Refining a nanobody against a DUF1040 family protein

The starting design is a 114-residue nanobody set against a largely helical surface of a DUF1040 family protein from Bacillaceae. Every structure here is predicted, and all statements about binding come from those predictions, with nothing measured.

Target sequence: MNEKKRETERINRMLRLFQEIWETNSDMRFFQLMDMLQREYASKKNGYGKREGFELDSKGYKFPISFVDLFYLEDNVFEEFLQEYINEVENRK

Starting design: QVQLVESGGGLVQAGGSLRLSCAASGSISSFYGVGWYRQAPGKQRELVAAIFLFGGTLYADSVKGRFTLSRDNAKNTVYLQMNSLKPEDTAVYYCNVMGKPEYWGQGTQVTVSS

Co-folded model of the target and the binder:
């Protein structure tokens, strides 16, 4: 097992990117924003991490749900995506 | 600046369906995304559904499974398909850009009678 220690400086870099995106979407609650970013990642990456299932409503009927599971995604990959996201918005201004 | 125009509201009986339209004057892929919001009398405006820059979608818990967003790039239009409508869905519905919406239009009234 390769147990390389991840660089601490990435924390500040990623938090600044996240902050920039959140400030431009400031009407969203934190977990709405997180849900948005995960779904945008999956959409851009051909469905990576997308999970589908069902929940039951109060009357017992099934309705579909989906979410995106990025548990195994490395920080550097997600950091690159965050930068890509910001750049794309800036390029379309 | 992109201009967004809501349409498609009306009066419908509970259990019925409506499709709201949000037509843009420019490409809808050129901003963070489009959100549908609603505001009932005496309540705060709430985000109901959104379709984002890369096509990701999100829905409020109160509408998931009943409301569906879609985007027609050829018409620069975002649709909100509302099924299984309930009286609680009665509100003025607005579409706006995600990010930093500065101005709100008149919206489109949706009234769901029991």

Residues are numbered sequentially along each chain, not by an antibody scheme. Of the binder's three binding loops, CDR2 is the most engaged. Its backbone from L53 to G56 hydrogen-bonds to target E40, while F52 rests on target M28 and M36, and L53 and F54 lie against target Y85. In CDR1, S29 hydrogen-bonds to target R92, and Y32 sits among target T24, Y85 and V89. In CDR3, M98 meets target M28. Each candidate is compared with the parent, the best design so far, and all substitutions are in the binder.

1. What happens when CDR1 takes S29W and Y32L? Result: Predicted binding is about the same, and the parent is kept. W29 gives up serine's hydrogen bonds to target R92 and only grazes it. L32 still meets target T24 and Y85, exchanging V89 for N25, while binder K100 settles against target T24. Leucine may preserve enough of tyrosine's hydrophobic contact.

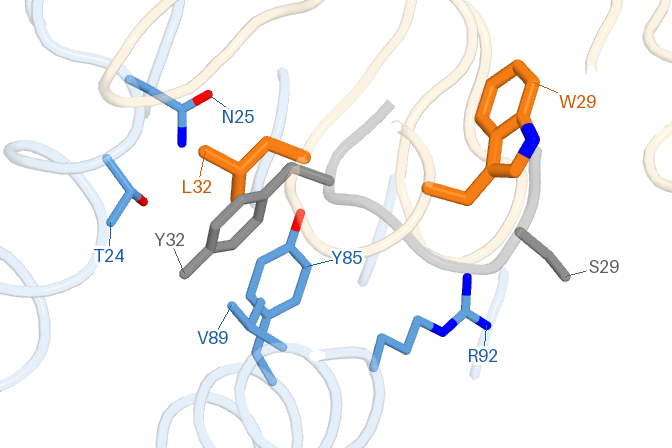
S29W and Y32L, with old side chains in gray, new ones in orange, and target T24, N25, Y85, V89 and R92 in blue. The close-ups each come from a single predicted structure, whose polar contacts are dashed; the description keeps to bonds found in a majority of the models.

2. How does CDR3 respond to G99L and K100S? Result: The pair is predicted to weaken binding. Both original residues only brush the target around T24, and the candidate cannot be placed reliably, so contacts explain little. Perhaps leucine is too bulky for the space glycine occupies.

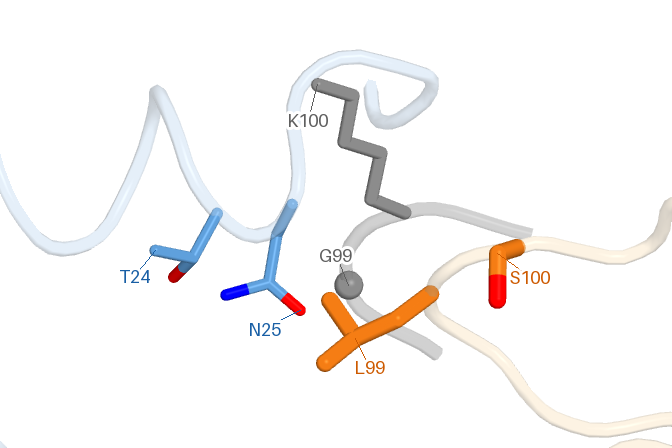
G99L and K100S beside target T24 and N25.

3. What do two amide side chains, F52Q and G56N, do in CDR2? Result: They are predicted to destabilize the complex, and no dependable pose emerges. In the parent, F52 covers target M28 and M36, and the G56 backbone bonds to target E40. Polar glutamine may suit the methionines poorly, or asparagine may disturb the loop.

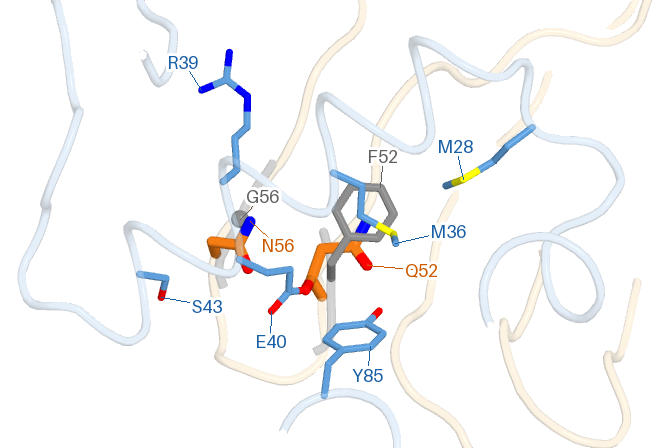
F52Q and G56N with target M28, M36, R39 and E40.

4. What about S30K in CDR1 with L58M in CDR2? Result: This candidate is predicted to strengthen binding and becomes the parent. Where L58 hardly reaches the target, M58 lies against target Q32, D35 and M36. K30, like the serine before it, only skims target R92. Binder Y37 and R45, both in the framework, now engage target D27, the arginine through a salt bridge. Methionine's longer reach is a plausible cause, though neither substitution is tested alone.

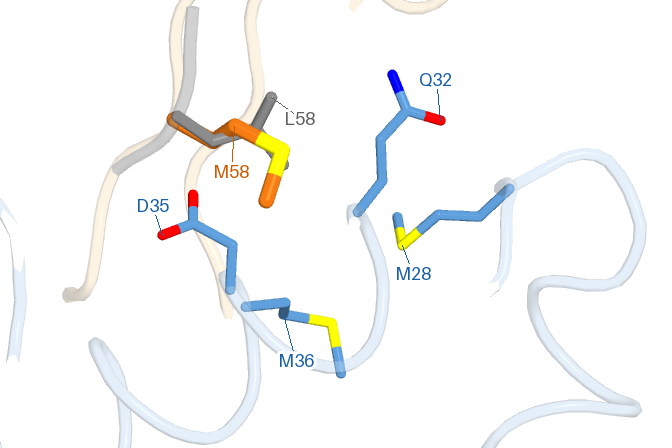
L58M with target M28, Q32, D35 and M36.

5. What follows from F54N and T57S in CDR2? Result: Predicted binding weakens sharply, with no reliable placement. The parent's F54 nestles among target K44, F81, Y85 and E88, whereas T57 merely grazes target R39. Replacing a large nonpolar ring with a small amide seems the likelier cost.

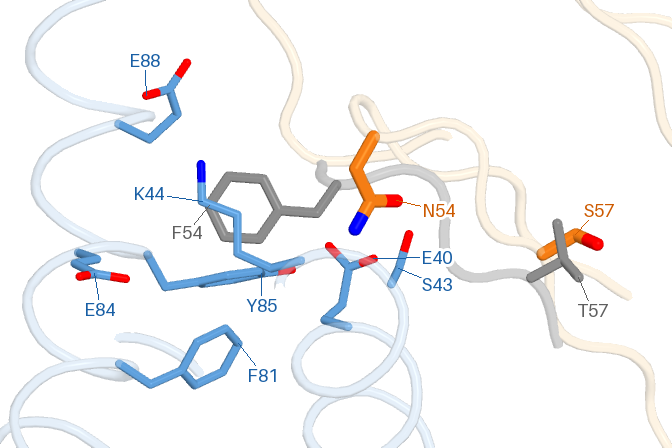
F54N and T57S overlaid on the parent's pose, near target K44, F81, Y85 and E88.

6. How does F52I in CDR2 fare with K100W in CDR3? Result: The complex is predicted to be greatly destabilized, and its arrangement is uncertain. The candidate removes the ring over target M28 and M36, along with a lysine that, in this parent, forms a salt bridge with target E20. Branched isoleucine may fit the methionines poorly, and tryptophan has no charge to offer.

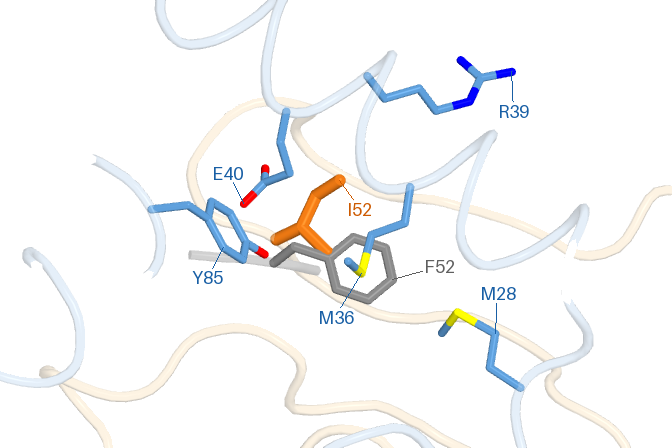
F52I overlaid on the parent's pose, with target M28, M36 and E40.

7. What if CDR3 carries M98D and K100L? Result: These substitutions are predicted to weaken binding severely. In the parent, M98 touches target N25 and K100 pairs with target E20; the candidate has no trustworthy pose. Adding a negative charge while removing a positive one probably suits this acidic stretch of the target badly.

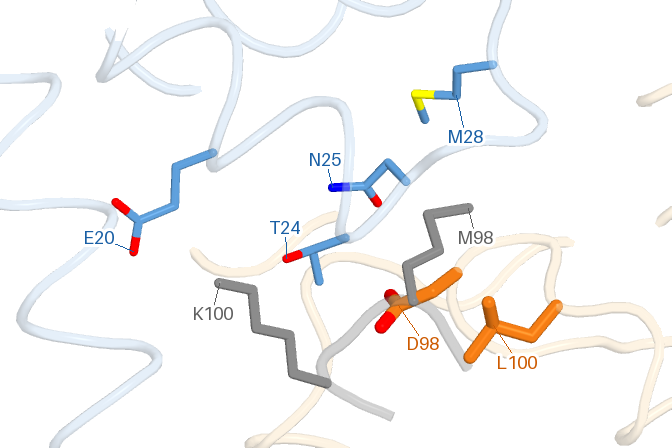
M98D and K100L with target E20, T24, N25 and M28.

8. Where do Y32M in CDR1 and G56R in CDR2 lead? Result: They are predicted to destabilize the complex strongly, leaving its geometry unresolved. Methionine replaces the ring among target T24, Y85 and V89, and arginine enters the turn that holds target E40. Since leucine at 32 is tolerated in candidate 1, suspicion leans toward the lost glycine, without proof.

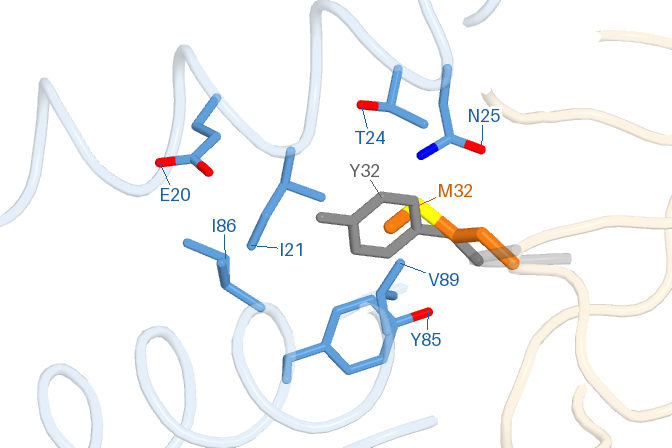
Y32M among target T24, Y85 and V89.

9. What comes of replacing two lysines, through K30D and K100G? Result: Binding is predicted to weaken. D30 makes closer contact with target R92 than K30 does, as opposite charges might. However, G100 loses both the salt bridge to target E20 and the contact with T24, and the framework lets go of target D27. Those losses appear to outweigh the gain.

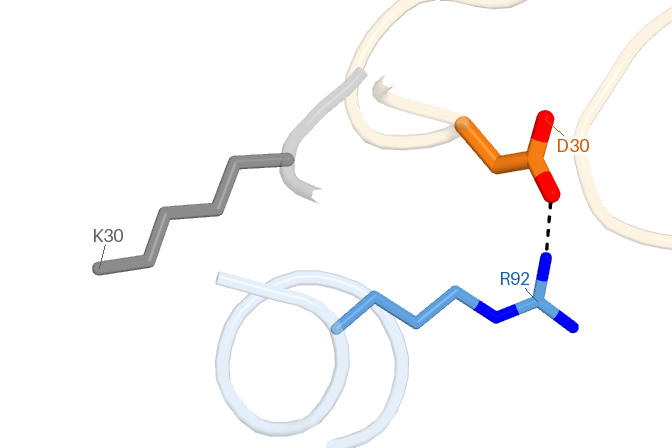
K30D beside target R92, with the parent overlaid on the candidate's pose.

10. How do S29F in CDR1 and F54M in CDR2 compare with the parent? Result: The prediction is much weaker binding, without a settled pose. S29 makes only glancing contacts here, and its position accepts tryptophan in candidate 1. That points tentatively to F54M: a flexible chain, though hydrophobic, may not replace a ring against target F81 and Y85.

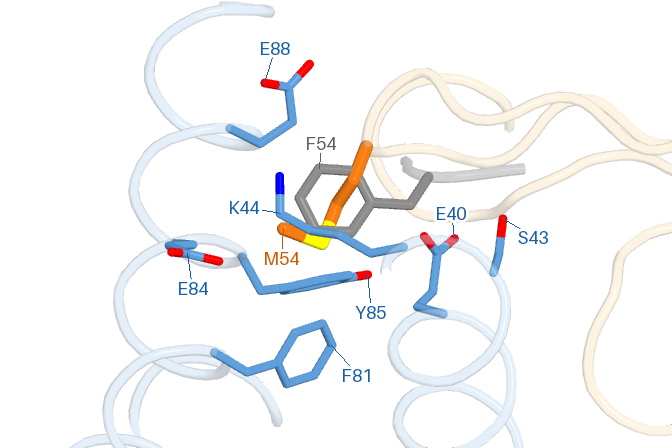
F54M with target K44, F81, Y85 and E88.

11. What is the effect of the neighboring CDR2 substitutions L53E and F54Y? Result: They are predicted to destabilize the complex markedly, and the new contacts cannot be read with confidence. The parent's L53 lies against target Y85, E88, V89 and R92, so glutamate may bring unwelcome charge beside E88. Tyrosine keeps the ring at 54, but its hydroxyl may lack room near target F81.

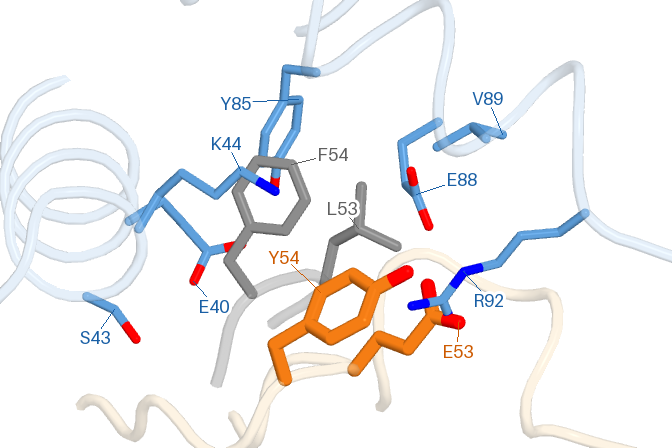
L53E and F54Y overlaid on the parent's pose, with target E40, Y85, E88 and R92.

12. What if two aromatic residues change together, as Y32E and F52I? Result: Predicted binding is far weaker, and no clear pose is found. Y32 ordinarily covers target T24, Y85 and V89, a largely nonpolar patch where a carboxylate would probably be costly. F52I again removes the ring from target M28 and M36, though its share remains unknown.

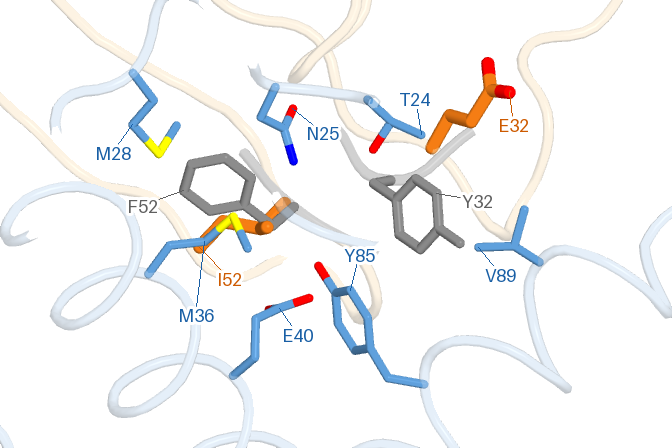
Y32E and F52I overlaid on the parent's pose, with target T24, M28, M36 and Y85.

13. How does the design fare with F31Y in CDR1 and G99S in CDR3? Result: The pair is predicted to strengthen binding greatly, and this candidate becomes the parent. G99 only brushes target T24, but S99 forms a backbone-to-backbone hydrogen bond with it. Y31 stays peripheral, like the phenylalanine it replaces. Binder Y37 gains a hydrogen bond to target N25 and binder M98 reaches target M36, although the bond from binder F54 to target S43 goes. Serine may favor a better-fitting loop shape, but Y31 could contribute indirectly.

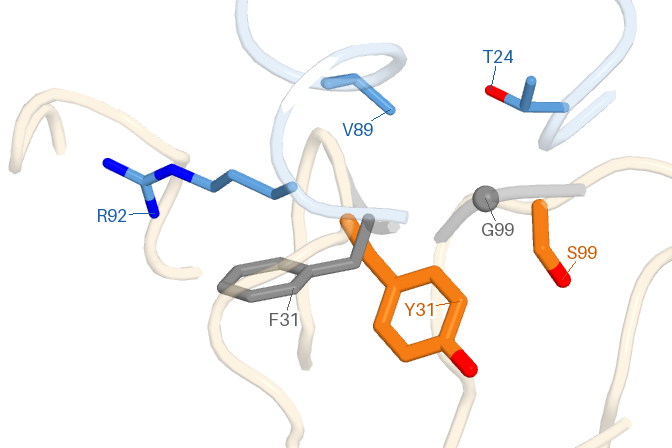
F31Y and G99S with target T24, V89 and R92.

14. What do histidines at those positions, Y31H and S99H, bring? Result: They are predicted to destabilize the complex substantially. H31 has no lasting target contact, where Y31 grazes target V89. H99 still bonds to the backbone of target T24, but the backbone-to-backbone link disappears, as do the framework's bonds to target N25 and D27. The larger residue at 99 may shift this side of the interface.

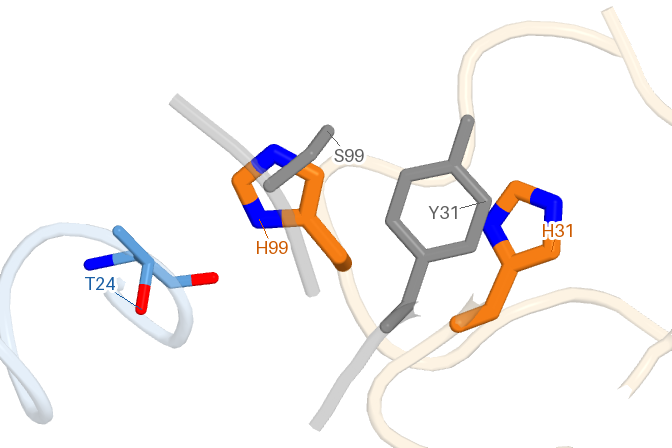
Y31H and S99H with target T24.

15. What happens with Y32I in CDR1 and E102G in CDR3? Result: Binding is predicted to weaken a great deal. Y32 spans target I21, T24, Y85, I86 and V89, of which the shorter isoleucine keeps only V89. G102 abandons glutamate's contacts with target T24 and N25 and its hydrogen bond to the S26 backbone. Both losses plausibly matter.

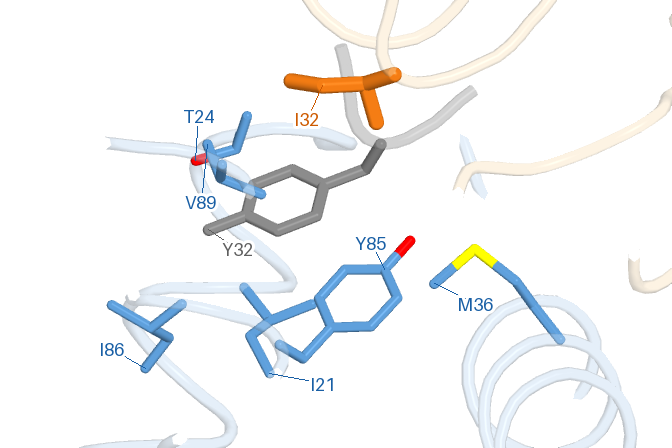
Y32I among target I21, T24, Y85, I86 and V89.

16. How does K30D combine with the reversion S99G? Result: Together they are predicted to destabilize the complex. D30 rests against target R92 just as K30 does, but G99 loses the backbone bond to target T24, and binder M98 leaves target M36. This fits a role for serine at 99 without isolating it.

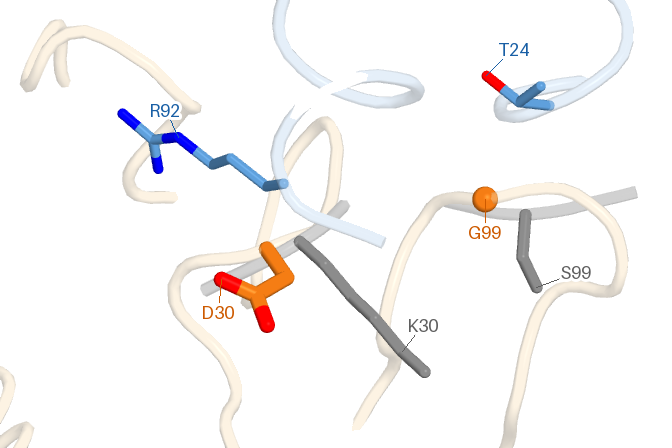
K30D and S99G with target T24 and R92.

The best design overall is candidate 13, carrying S30K, F31Y, L58M and G99S. It is predicted to bind far more strongly than the starting design, with moderate confidence in the modelled interface.

Final design: QVQLVESGGGLVQAGGSLRLSCAASGSISKYYGVGWYRQAPGKQRELVAAIFLFGGTMYADSVKGRFTLSRDNAKNTVYLQMNSLKPEDTAVYYCNVMSKPEYWGQGTQVTVSS

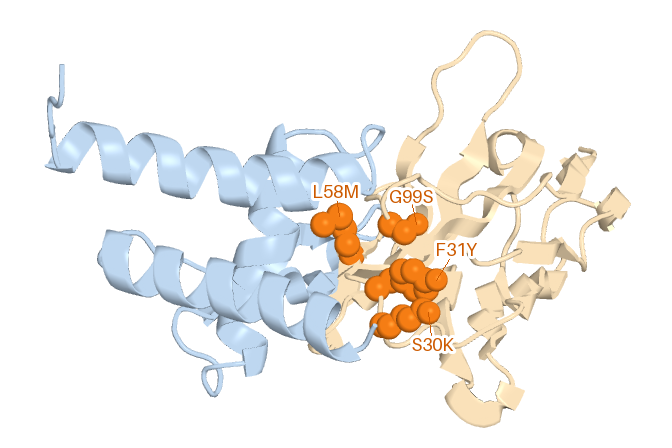
The whole final complex, with the target pale blue, the binder pale orange, and side chains that differ from the start as orange spheres.

What, then, does this target want from a binder? The predictions favor a CDR2 backbone, from 53 to 56, that holds target E40, surrounded by hydrophobic side chains: F52 over the target's methionines, L53 and F54 against target Y85, and M58 reaching target M36. At binder position 32, tyrosine covers the neighboring nonpolar patch broadly, though leucine is tolerated in one pairing.

Along target E23 to D27, the predictions favor polar partners. Binder S99 bonds to the backbone of target T24, binder K100 pairs with a target glutamate (E23 in the final design), and binder E102 bonds to target S26. Framework Y37 and R45 engage target N25 and D27.

The predictions disfavor candidates that replace either CDR2 phenylalanine or G56, put bulk at 99, remove the charge at 100, or introduce acids at 30, 32, 53 or 98. Because the substitutions all come in pairs, each of these single-position preferences remains an inference.